Designing an antibody Fv against PII interaction protein X from Cyanophyceae

Target sequence: MSTETYLNHPNFGLLFRICLVGEGKELFATLYAHRLFFLVSSGPNGLSFEPTGRVEAKQLIEQRLRMIRRTGQQIEYDQLQKAYKQAF

Starting design (heavy chain H: and light chain L:, each numbered sequentially; residues without a prefix are the target's): VH: QVQLQQPGAELVKPGASVRLSCKASGYTSKFAIYYWVRQRPGQGLQSIGGIYTGEGEANFNERFKTKATLTVDKSSSIAYLQLNSLTSEDSAVYYCTRLEFTKSGDGDWYWGQGTLVTVSA VL: DIQMTQTTSSLSASLGDRVTISCRASQDIYKNLNWYQQKPDGTVKLLIYYASKLQSGVSSRFSGSGSGTDYSLTIKNLEQEDIATYFCQQNLRFPYTFGGGTKLEIK

Computed backbone of the complex, before any changes:
């Protein structure tokens, strides 16, 4: 089960969820603001928004697509491809 | 603590271009975006565009897409706004701002003192 | 673009007063709202971000509140240094747009 589809960043507004990337982290991108990518995780003090680069973000998405393809989850695969197209 | 140094004034002729500088000092964050904002006499504030220091990609208000170019020289910590094909309508104070942010999502938004650009025949 | 409206363009108050400045967005901005102070010399400073969070180094006399489309800035115990124009700005969706400003004067 995925977490939030959208999160609010105090300085960049809405972020939209792209995919799970493992170790309790999810990849998000800014929806309306300057396009930035964040690895979002929960900790004892709330959410962490770790910035990541555009190239690293693409690599994480491609890794996730390969994993989903192996498991045959077509709905998740299609959703991630749409998010990838929206982010890039 | 963070300071953004801008030249006080620029006088330019119609049709010319100008490049406005913004030198940052005293910052501690690795992650920042420069946003440029203008204020014409007696008017409100208007966003021009922003540029991320990490990847150098700029985003523009559509009204300024052909008017403005944004760059950052990371080695000198200077951001630049270039304005092209100036007219009297471009006479304004141009503010450099720098948004610094942390992993917690908190951030500080610093403003320069502005550069008064006067476009005069 | 998201329109930001400050219906009060100027406001006159006495030293020591509490004043509230209002700002309305044309759509829900989910607390993505900043307040700025512009002094008469043109100097601009961020006071409040994310509707209610105080910028570091800003006096606790300033506070912000609101949600949805309706937001406000409160200044208590007015001091002479508070003579300025106060702008709201949405930062949900670029281009970030500003209210028209509310000029505060001390009687």
């Amino acid at each position: 089960m995925s977490t939030e589809t959208y999160l609010n960043h105090p300085n960049f507004g809405l972020l939209f969820r792209i995919c799970l990337v493992g170790e309790g982290k999810e990849l998000f991108a800014t929806l309306y603001a300057h396009r930035l990518f964040f690895l979002v995780s929960s900790g004892p003090n709330g959410l962490s928004f770790e910035p990541t680069g555009r190239v690293e973000a693409k690599q994480l998405i491609e890794q996730r697509l390969r994993m989903i393809r192996r498991t045959g989850q077509q709905i998740e695969y299609d959703q991630l491809q749409k998010a990838y197209k929206q982010a890039f | 603590q963070v300071q953004l140094q801008q030249p006080g004034a620029e006088l330019v002729k119609p049709g010319a271009s100008v490049r406005l500088s913004c030198k940052a000092s005293g910052y501690t964050s690795k992650f920042a975006i420069y946003y440029w904002v203008r204020q014409r006499p007696g008017q409100g504030l208007q966003s021009i565009g922003g540029i991320y220091t990490g990847e150098g990609e700029a985003n523009f208000n559509e009204r300024f897409k052909t008017k403005a170019t944004l760059t950052v020289d990371k080695s000198s910590s200077i951001a630049y706004l270039q304005l092209n094909s100036l007219t009297s309508e471009d006479s304004a104070v141009y503010y450099c701002t720098r948004l610094e942010f942390t992993k917690s999502g908190d951030g500080d938004w610093y403003w320069g003192q502005g550069t008064l650009v006067t476009v005069s025949a | 673009d998201i329109q930001m409206t400050q219906t009060t363009s100027s406001l006159s108050a006495s030293l020591g007063d509490r004043v509230t400045i209002s700002c309305r967005a044309s759509q829900d901005i989910y607390k993505n709202l900043n307040w700025y102070q512009q002094k008469p010399d043109g100097t601009v400073k961020l006071l409040i971000y994310y509707a209610s969070k105080l910028q570091s180094g800003v006096s606790s006399r300033f506070s912000g509140s609101g949600s949805g489309t309706d937001y406000s800035l409160t200044i208590k115990n007015l001091e002479q240094e508070d003579i300025a124009t106060y702008f709201c700005q949405q930062n949900l969706r670029f281009p970030y747009t500003f209210g028209g400003g509310t000029k505060l004067e001390i009687k």

All structures and binding effects here are predicted by computation, not measured.

Round 1 tries H:Y35R, replacing a tyrosine that only grazes target F12 and H34. Is this variant predicted to improve binding?

Result: No, a large regression. No reliable pose emerges. A long, charged side chain may be hard to accommodate beside the nonpolar ring of F12.

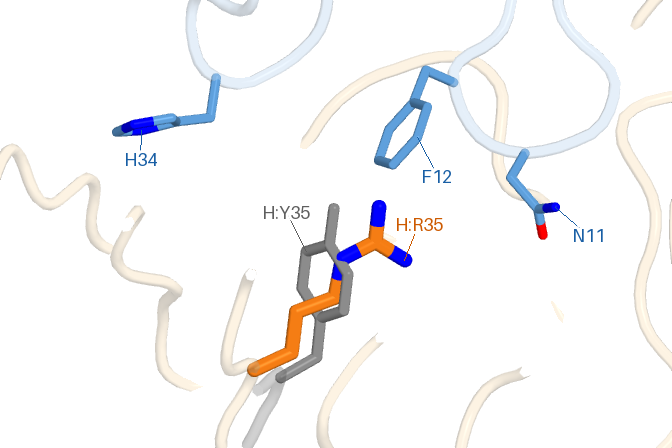
H:Y35R near target N11, F12 and H34, with the old side chain gray, the new one orange and target residues blue. Only one of the repeated predictions is pictured each time, with dashes for its possible hydrogen bonds; the description keeps to bonds found in a majority of the models.

Round 2 pairs H:Y35R with L:L92F. The tyrosine skims target F12 and H34, and the leucine rests against L14. Is this a stronger predicted binder than the working design, still the starting sequence?

Result: No, much weaker, and the pose is again uncertain. H:Y35R did comparable harm alone, so this says little about L:L92F.

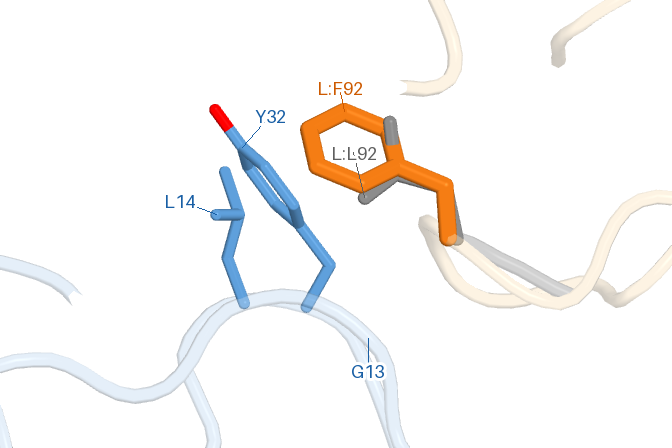
L:L92F overlaid on the earlier pose, with target G13, L14 and Y32.

Round 3 tries H:Y52D, where the tyrosine lies against target H34 and L36. Would the swap tighten or loosen the modelled grip?

Result: Loosen it. The variant cannot be placed with confidence. The starting design may depend on the ring's broad contact, which a short aspartate cannot match.

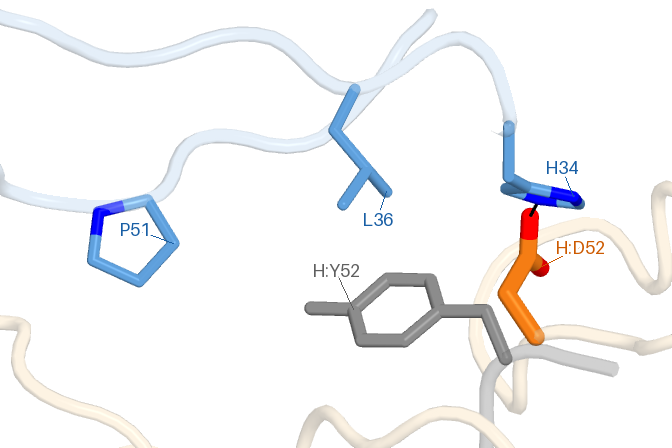
H:Y52D with target H34, L36 and P51.

Round 4 combines L:Y50N and L:K53Y. The tyrosine packs against target P10, which the lysine only brushes. Is predicted binding lower or higher afterward?

Result: Much lower, with no dependable pose. Aromatic rings stack well on proline, so losing L:Y50 is a plausible cause, but either swap could be responsible.

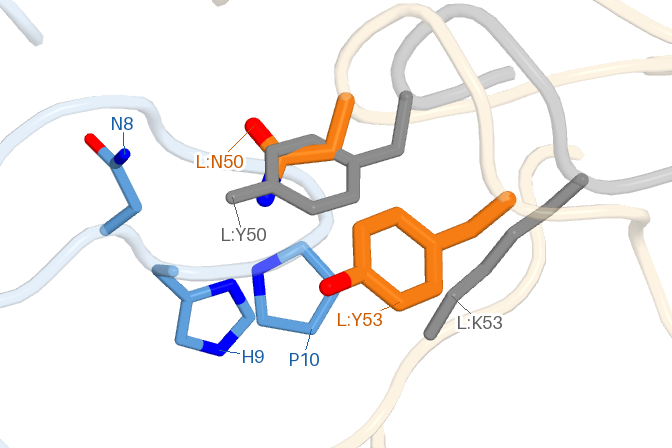
L:Y50N and L:K53Y with target N8, H9 and P10.

Round 5 tries H:E55R. The glutamate leans on target R54 and hydrogen-bonds to its backbone. Does the swap damage the predicted interface?

Result: Yes, binding likely suffers badly. The pose is unresolved, but reversing the charge probably sacrifices the hydrogen bond and sets one arginine against another.

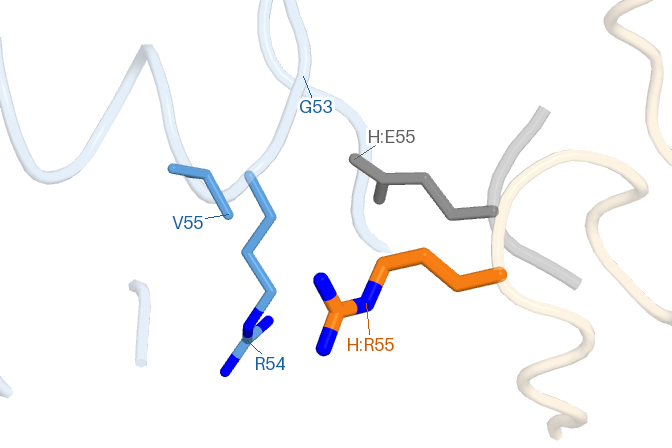
H:E55R overlaid on the earlier pose, with target G53, R54 and V55.

Round 6 combines H:F31L and H:Y52K. The phenylalanine contacts target P51, and the tyrosine covers H34 and L36. Does the pair improve predicted binding?

Result: No, a large regression, without a trustworthy pose. Giving up both rings may remove too much packing, though their shares cannot be separated.

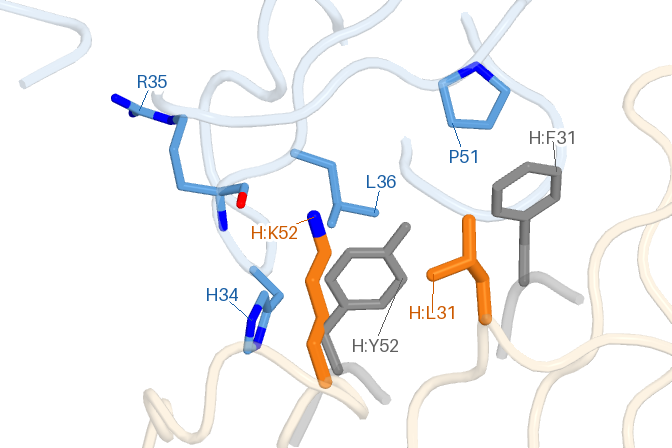
H:Y52K and H:F31L overlaid on the earlier pose, with target H34, R35, L36 and P51.

Round 7 combines H:F101V and H:G105P in the third heavy-chain binding loop. The phenylalanine sits against target F12, F38 and P51, and the glycine backbone hydrogen-bonds to N11. Is this a stronger predicted binder than the working design?

Result: Yes, stronger, and both swaps enter the working design. H:V101 keeps the old partners and adds L36, while H:P105 packs against P10 and F49. The H:D106 backbone takes over the bond to N11, the L:Y30 backbone bonds to N8, and L:F94 pairs backbone to backbone with Y32. A compact valine and a stiffening proline may seat the loop better, but neither can be credited alone.

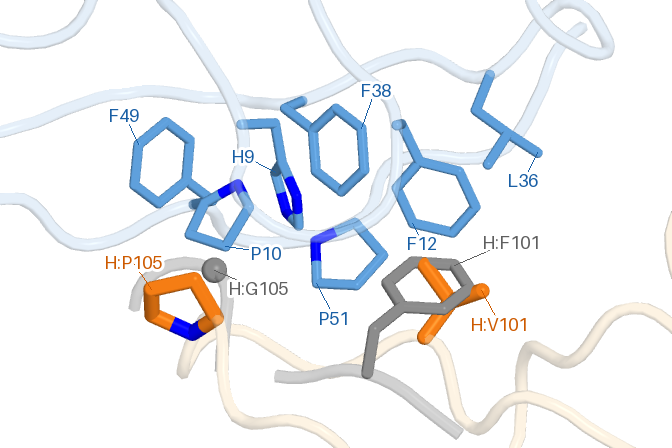
H:F101V and H:G105P, with the old binder overlaid on the new pose, among target P10, F12, L36, F38, F49 and P51.

Round 8 tries H:L99G, where the leucine nestles against target N11 and F12. Would this tighten or loosen the modelled grip?

Result: Loosen it greatly. Glycine makes no lasting contact. The backbone bond to N11 shifts from H:D106 to H:P105, and L:N91 loses its bond to the P10 backbone. Removing the side chain probably leaves a cavity and a floppier loop.

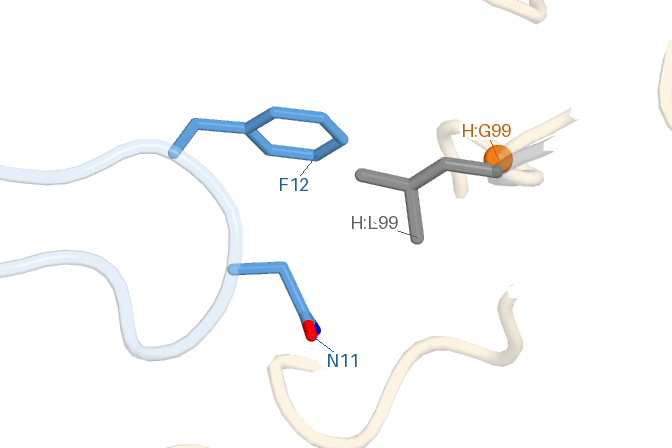
H:L99G with target N11 and F12.

Round 9 tries L:N32R, replacing an asparagine that hydrogen-bonds to target N8. Is predicted binding lower or higher afterward?

Result: Much lower. Arginine still bonds to N8 and now packs against N8 and G13, but the bonds from L:Y30 to N8 and L:N91 to P10 vanish, and the N11 bond again moves to H:P105. Its bulk seems to disturb a close-fitting polar network.

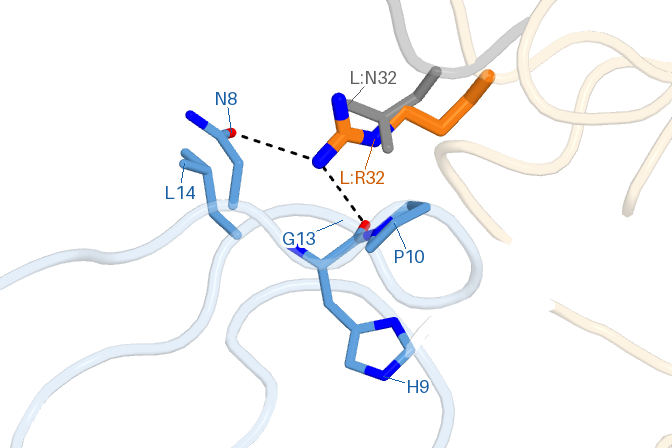
L:N32R with target N8, H9, P10, G13 and L14.

Round 10 combines H:E55R and L:Y96A. The glutamate now only grazes target R54, and the tyrosine lightly touches N11, F12 and A33. Does the pair damage the predicted interface?

Result: Yes, binding likely suffers badly, and no convincing pose is found. Repulsion from R54 could again explain it, leaving the effect of L:Y96A unknown.

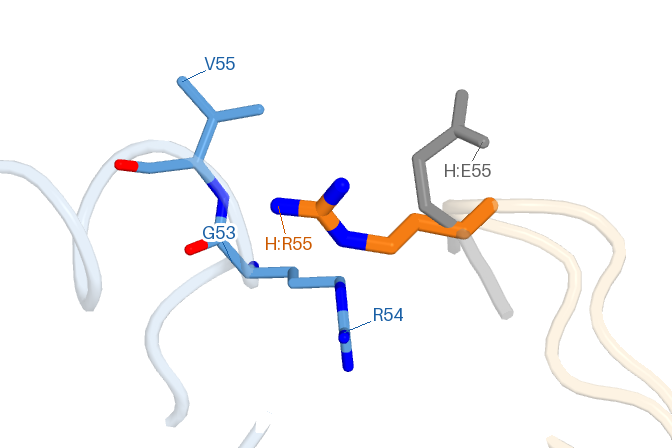
H:E55R overlaid on the earlier pose, with target G53, R54 and V55.

Round 11 combines H:P105H and L:Y50S. Both old residues press on target P10, and the proline also meets F49. Is the variant predicted to improve binding?

Result: No, a regression. Histidine keeps P10 but loses F49, and serine hardly reaches P10. The backbone bonds from H:K103 to F49 and L:Y30 to N8 also go. A looser loop, thinner cover over P10, or both may be responsible.

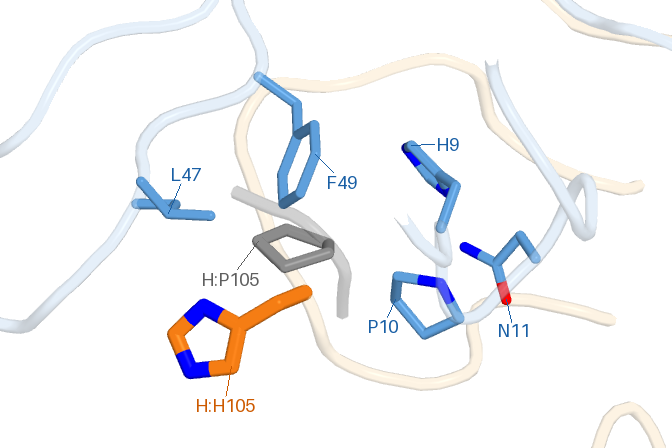
H:P105H with target H9, P10, N11, L47 and F49.

Round 12 tries H:G54Y, at a glycine with no persistent target contact. Is this a stronger predicted binder than the working design?

Result: Yes, stronger, and the swap is kept. The tyrosine lies against target G53, H:F31 gains contact with T52, and the backbones of H:G50 and H:E57 bond to H34. Having no side chain, G53 likely offers an exposed stretch of backbone for a flat ring to cover.

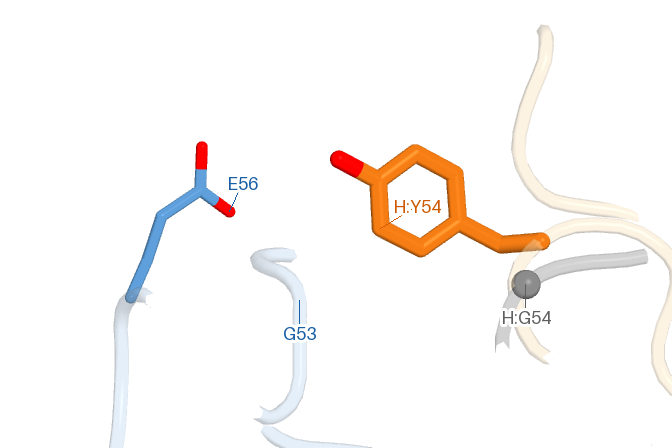
H:G54Y with target G53 and E56.

Round 13 tries L:L92F by itself. In the working design, the leucine contacts target G13. Would the swap tighten or loosen the modelled grip?

Result: Tighten it, so it joins the working design. Phenylalanine spans G13, L14 and Y32, probably filling a nonpolar patch more fully. The loss in round 2 thus likely came from H:Y35R, although the surrounding design has also changed.

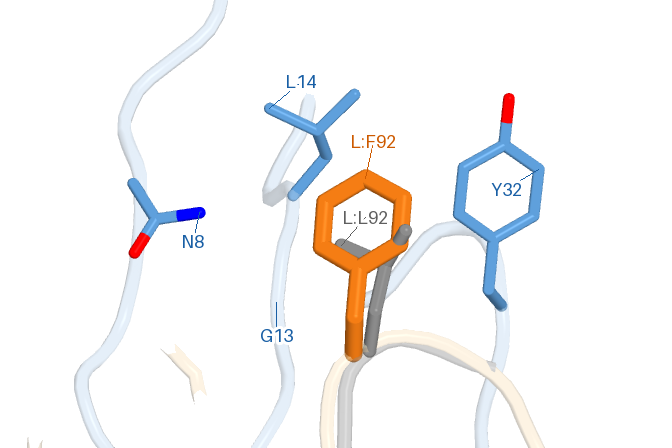
L:L92F with target N8, G13, L14 and Y32.

Round 14 tries L:N91Y. The asparagine hydrogen-bonds to the backbone of target P10 and N11 and sits against N11. Is predicted binding lower or higher afterward?

Result: Much lower. Tyrosine packs on both residues and keeps the P10 bond, but loses the one to N11. L:N32 also loses its bonds to the H9 and P10 backbone, and L:F92 leaves G13. Despite some new packing elsewhere, the ring appears too large for this polar site.

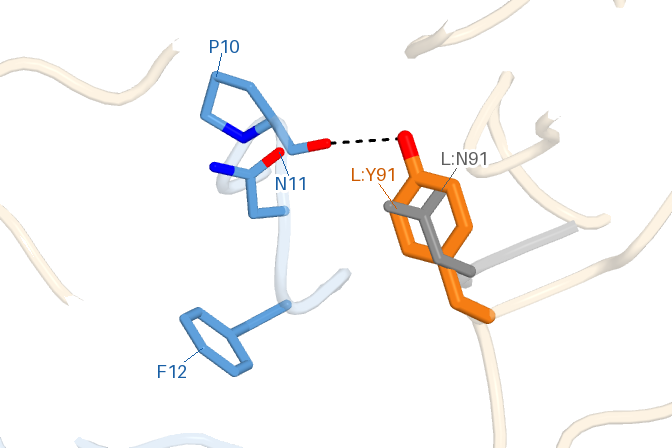
L:N91Y with target P10, N11 and F12.

Round 15 combines H:K103H and L:Y30T. The lysine pairs backbone to backbone with target F49 and lies along E50, while the tyrosine brushes N8. Does the pair damage the predicted interface?

Result: No, binding likely holds about level, and the working design stays as it is. Histidine retains the F49 bond, which needs no particular side chain, but gives up E50. Threonine bonds to N8, and the H:P105 backbone to N11. These gains and losses may cancel.

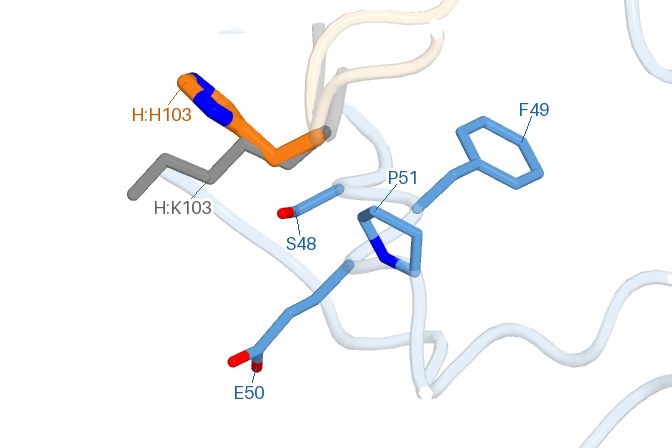
H:K103H with target S48, F49, E50 and P51.

Round 16 combines H:Y35N and L:Y50D. H:Y35 skims target F12 and H34, while L:Y50 packs against P10 and hydrogen-bonds to N8. Does the pair improve predicted binding?

Result: No, a large regression. Asparagine has no stable target contact, aspartate keeps P10 but not the N8 bond, and H:N59 loses its backbone bond to H34. Either swap could be responsible. Given round 1, H:Y35 may support the site more than its light contacts suggest.

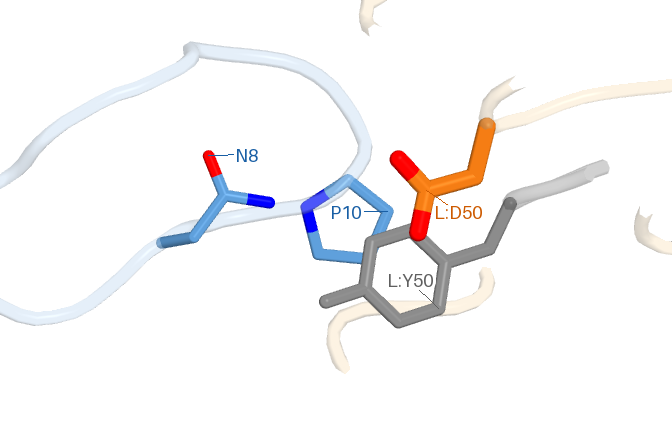
L:Y50D with target N8 and P10.

Round 17 returns to H:Y52D, with the tyrosine still against target H34 and L36. Is this a stronger predicted binder than the working design?

Result: No, about equivalent, and the swap is not adopted. Aspartate touches and hydrogen-bonds to H34 but loses L36. H:F31 gains G53 and H:E55 packs against R54, while H:G50 and H:N59 lose their backbone bonds to H34. The same swap hurt in round 3, so the contacts added since may make this ring less necessary.

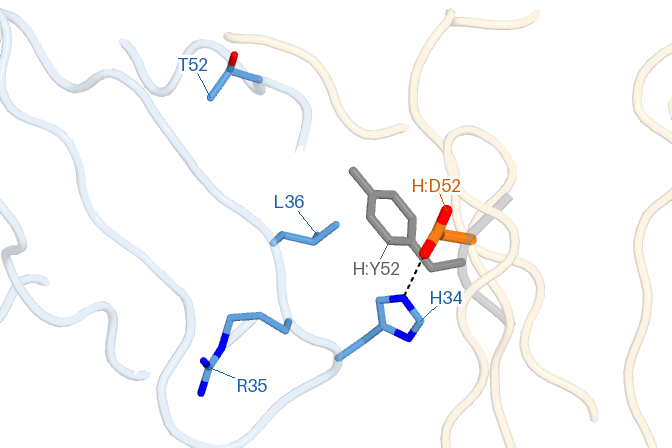
H:Y52D with target H34, R35, L36 and T52.

The best design overall comes from round 13 and carries H:G54Y, H:F101V, H:G105P and L:L92F. It is predicted to bind far better than the start, with a confidently modelled interface in which H:Y54 also hydrogen-bonds to target E56.

Final design: VH: QVQLQQPGAELVKPGASVRLSCKASGYTSKFAIYYWVRQRPGQGLQSIGGIYTYEGEANFNERFKTKATLTVDKSSSIAYLQLNSLTSEDSAVYYCTRLEVTKSPDGDWYWGQGTLVTVSA VL: DIQMTQTTSSLSASLGDRVTISCRASQDIYKNLNWYQQKPDGTVKLLIYYASKLQSGVSSRFSGSGSGTDYSLTIKNLEQEDIATYFCQQNFRFPYTFGGGTKLEIK

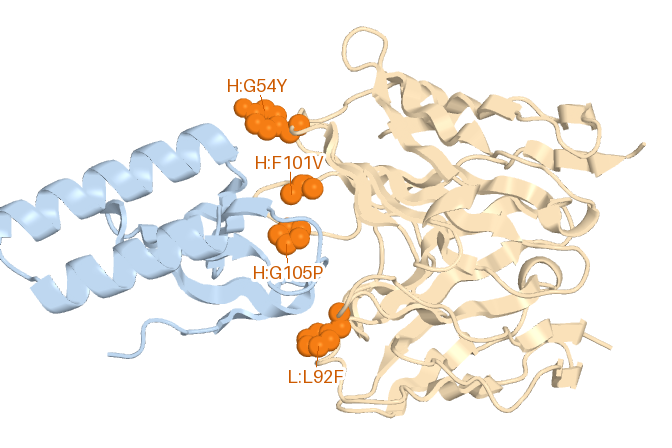
The whole final complex, with the target pale blue, the binder pale orange and side chains that differ from the start as orange spheres.

The predictions favor nonpolar packing around target F12, L36, F38 and P51, supplied by H:F31, H:I33, H:L99 and H:V101, with H:P105 against P10 and F49. The valine and proline are supported only as a pair. Aromatic rings suit the surfaces near the target's glycines: H:Y54 on G53, and L:F92 across G13, L14 and Y32. Along target N8 to N11, the predictions favor small hydrogen-bonding side chains, namely the asparagines L:N32 and L:N91, and an acidic H:E55 suits the neighborhood of R54. L:Y50 over P10 looks worth keeping, though it was never changed alone.

There appears to be some freedom at H:103 and L:30, tested together, and at H:52 in the improved design. The predictions argue against arginine at H:35 or H:55, against stripping the side chain from H:99, and against bulky residues at L:32 or L:91, where extra packing comes at the cost of nearby hydrogen bonds.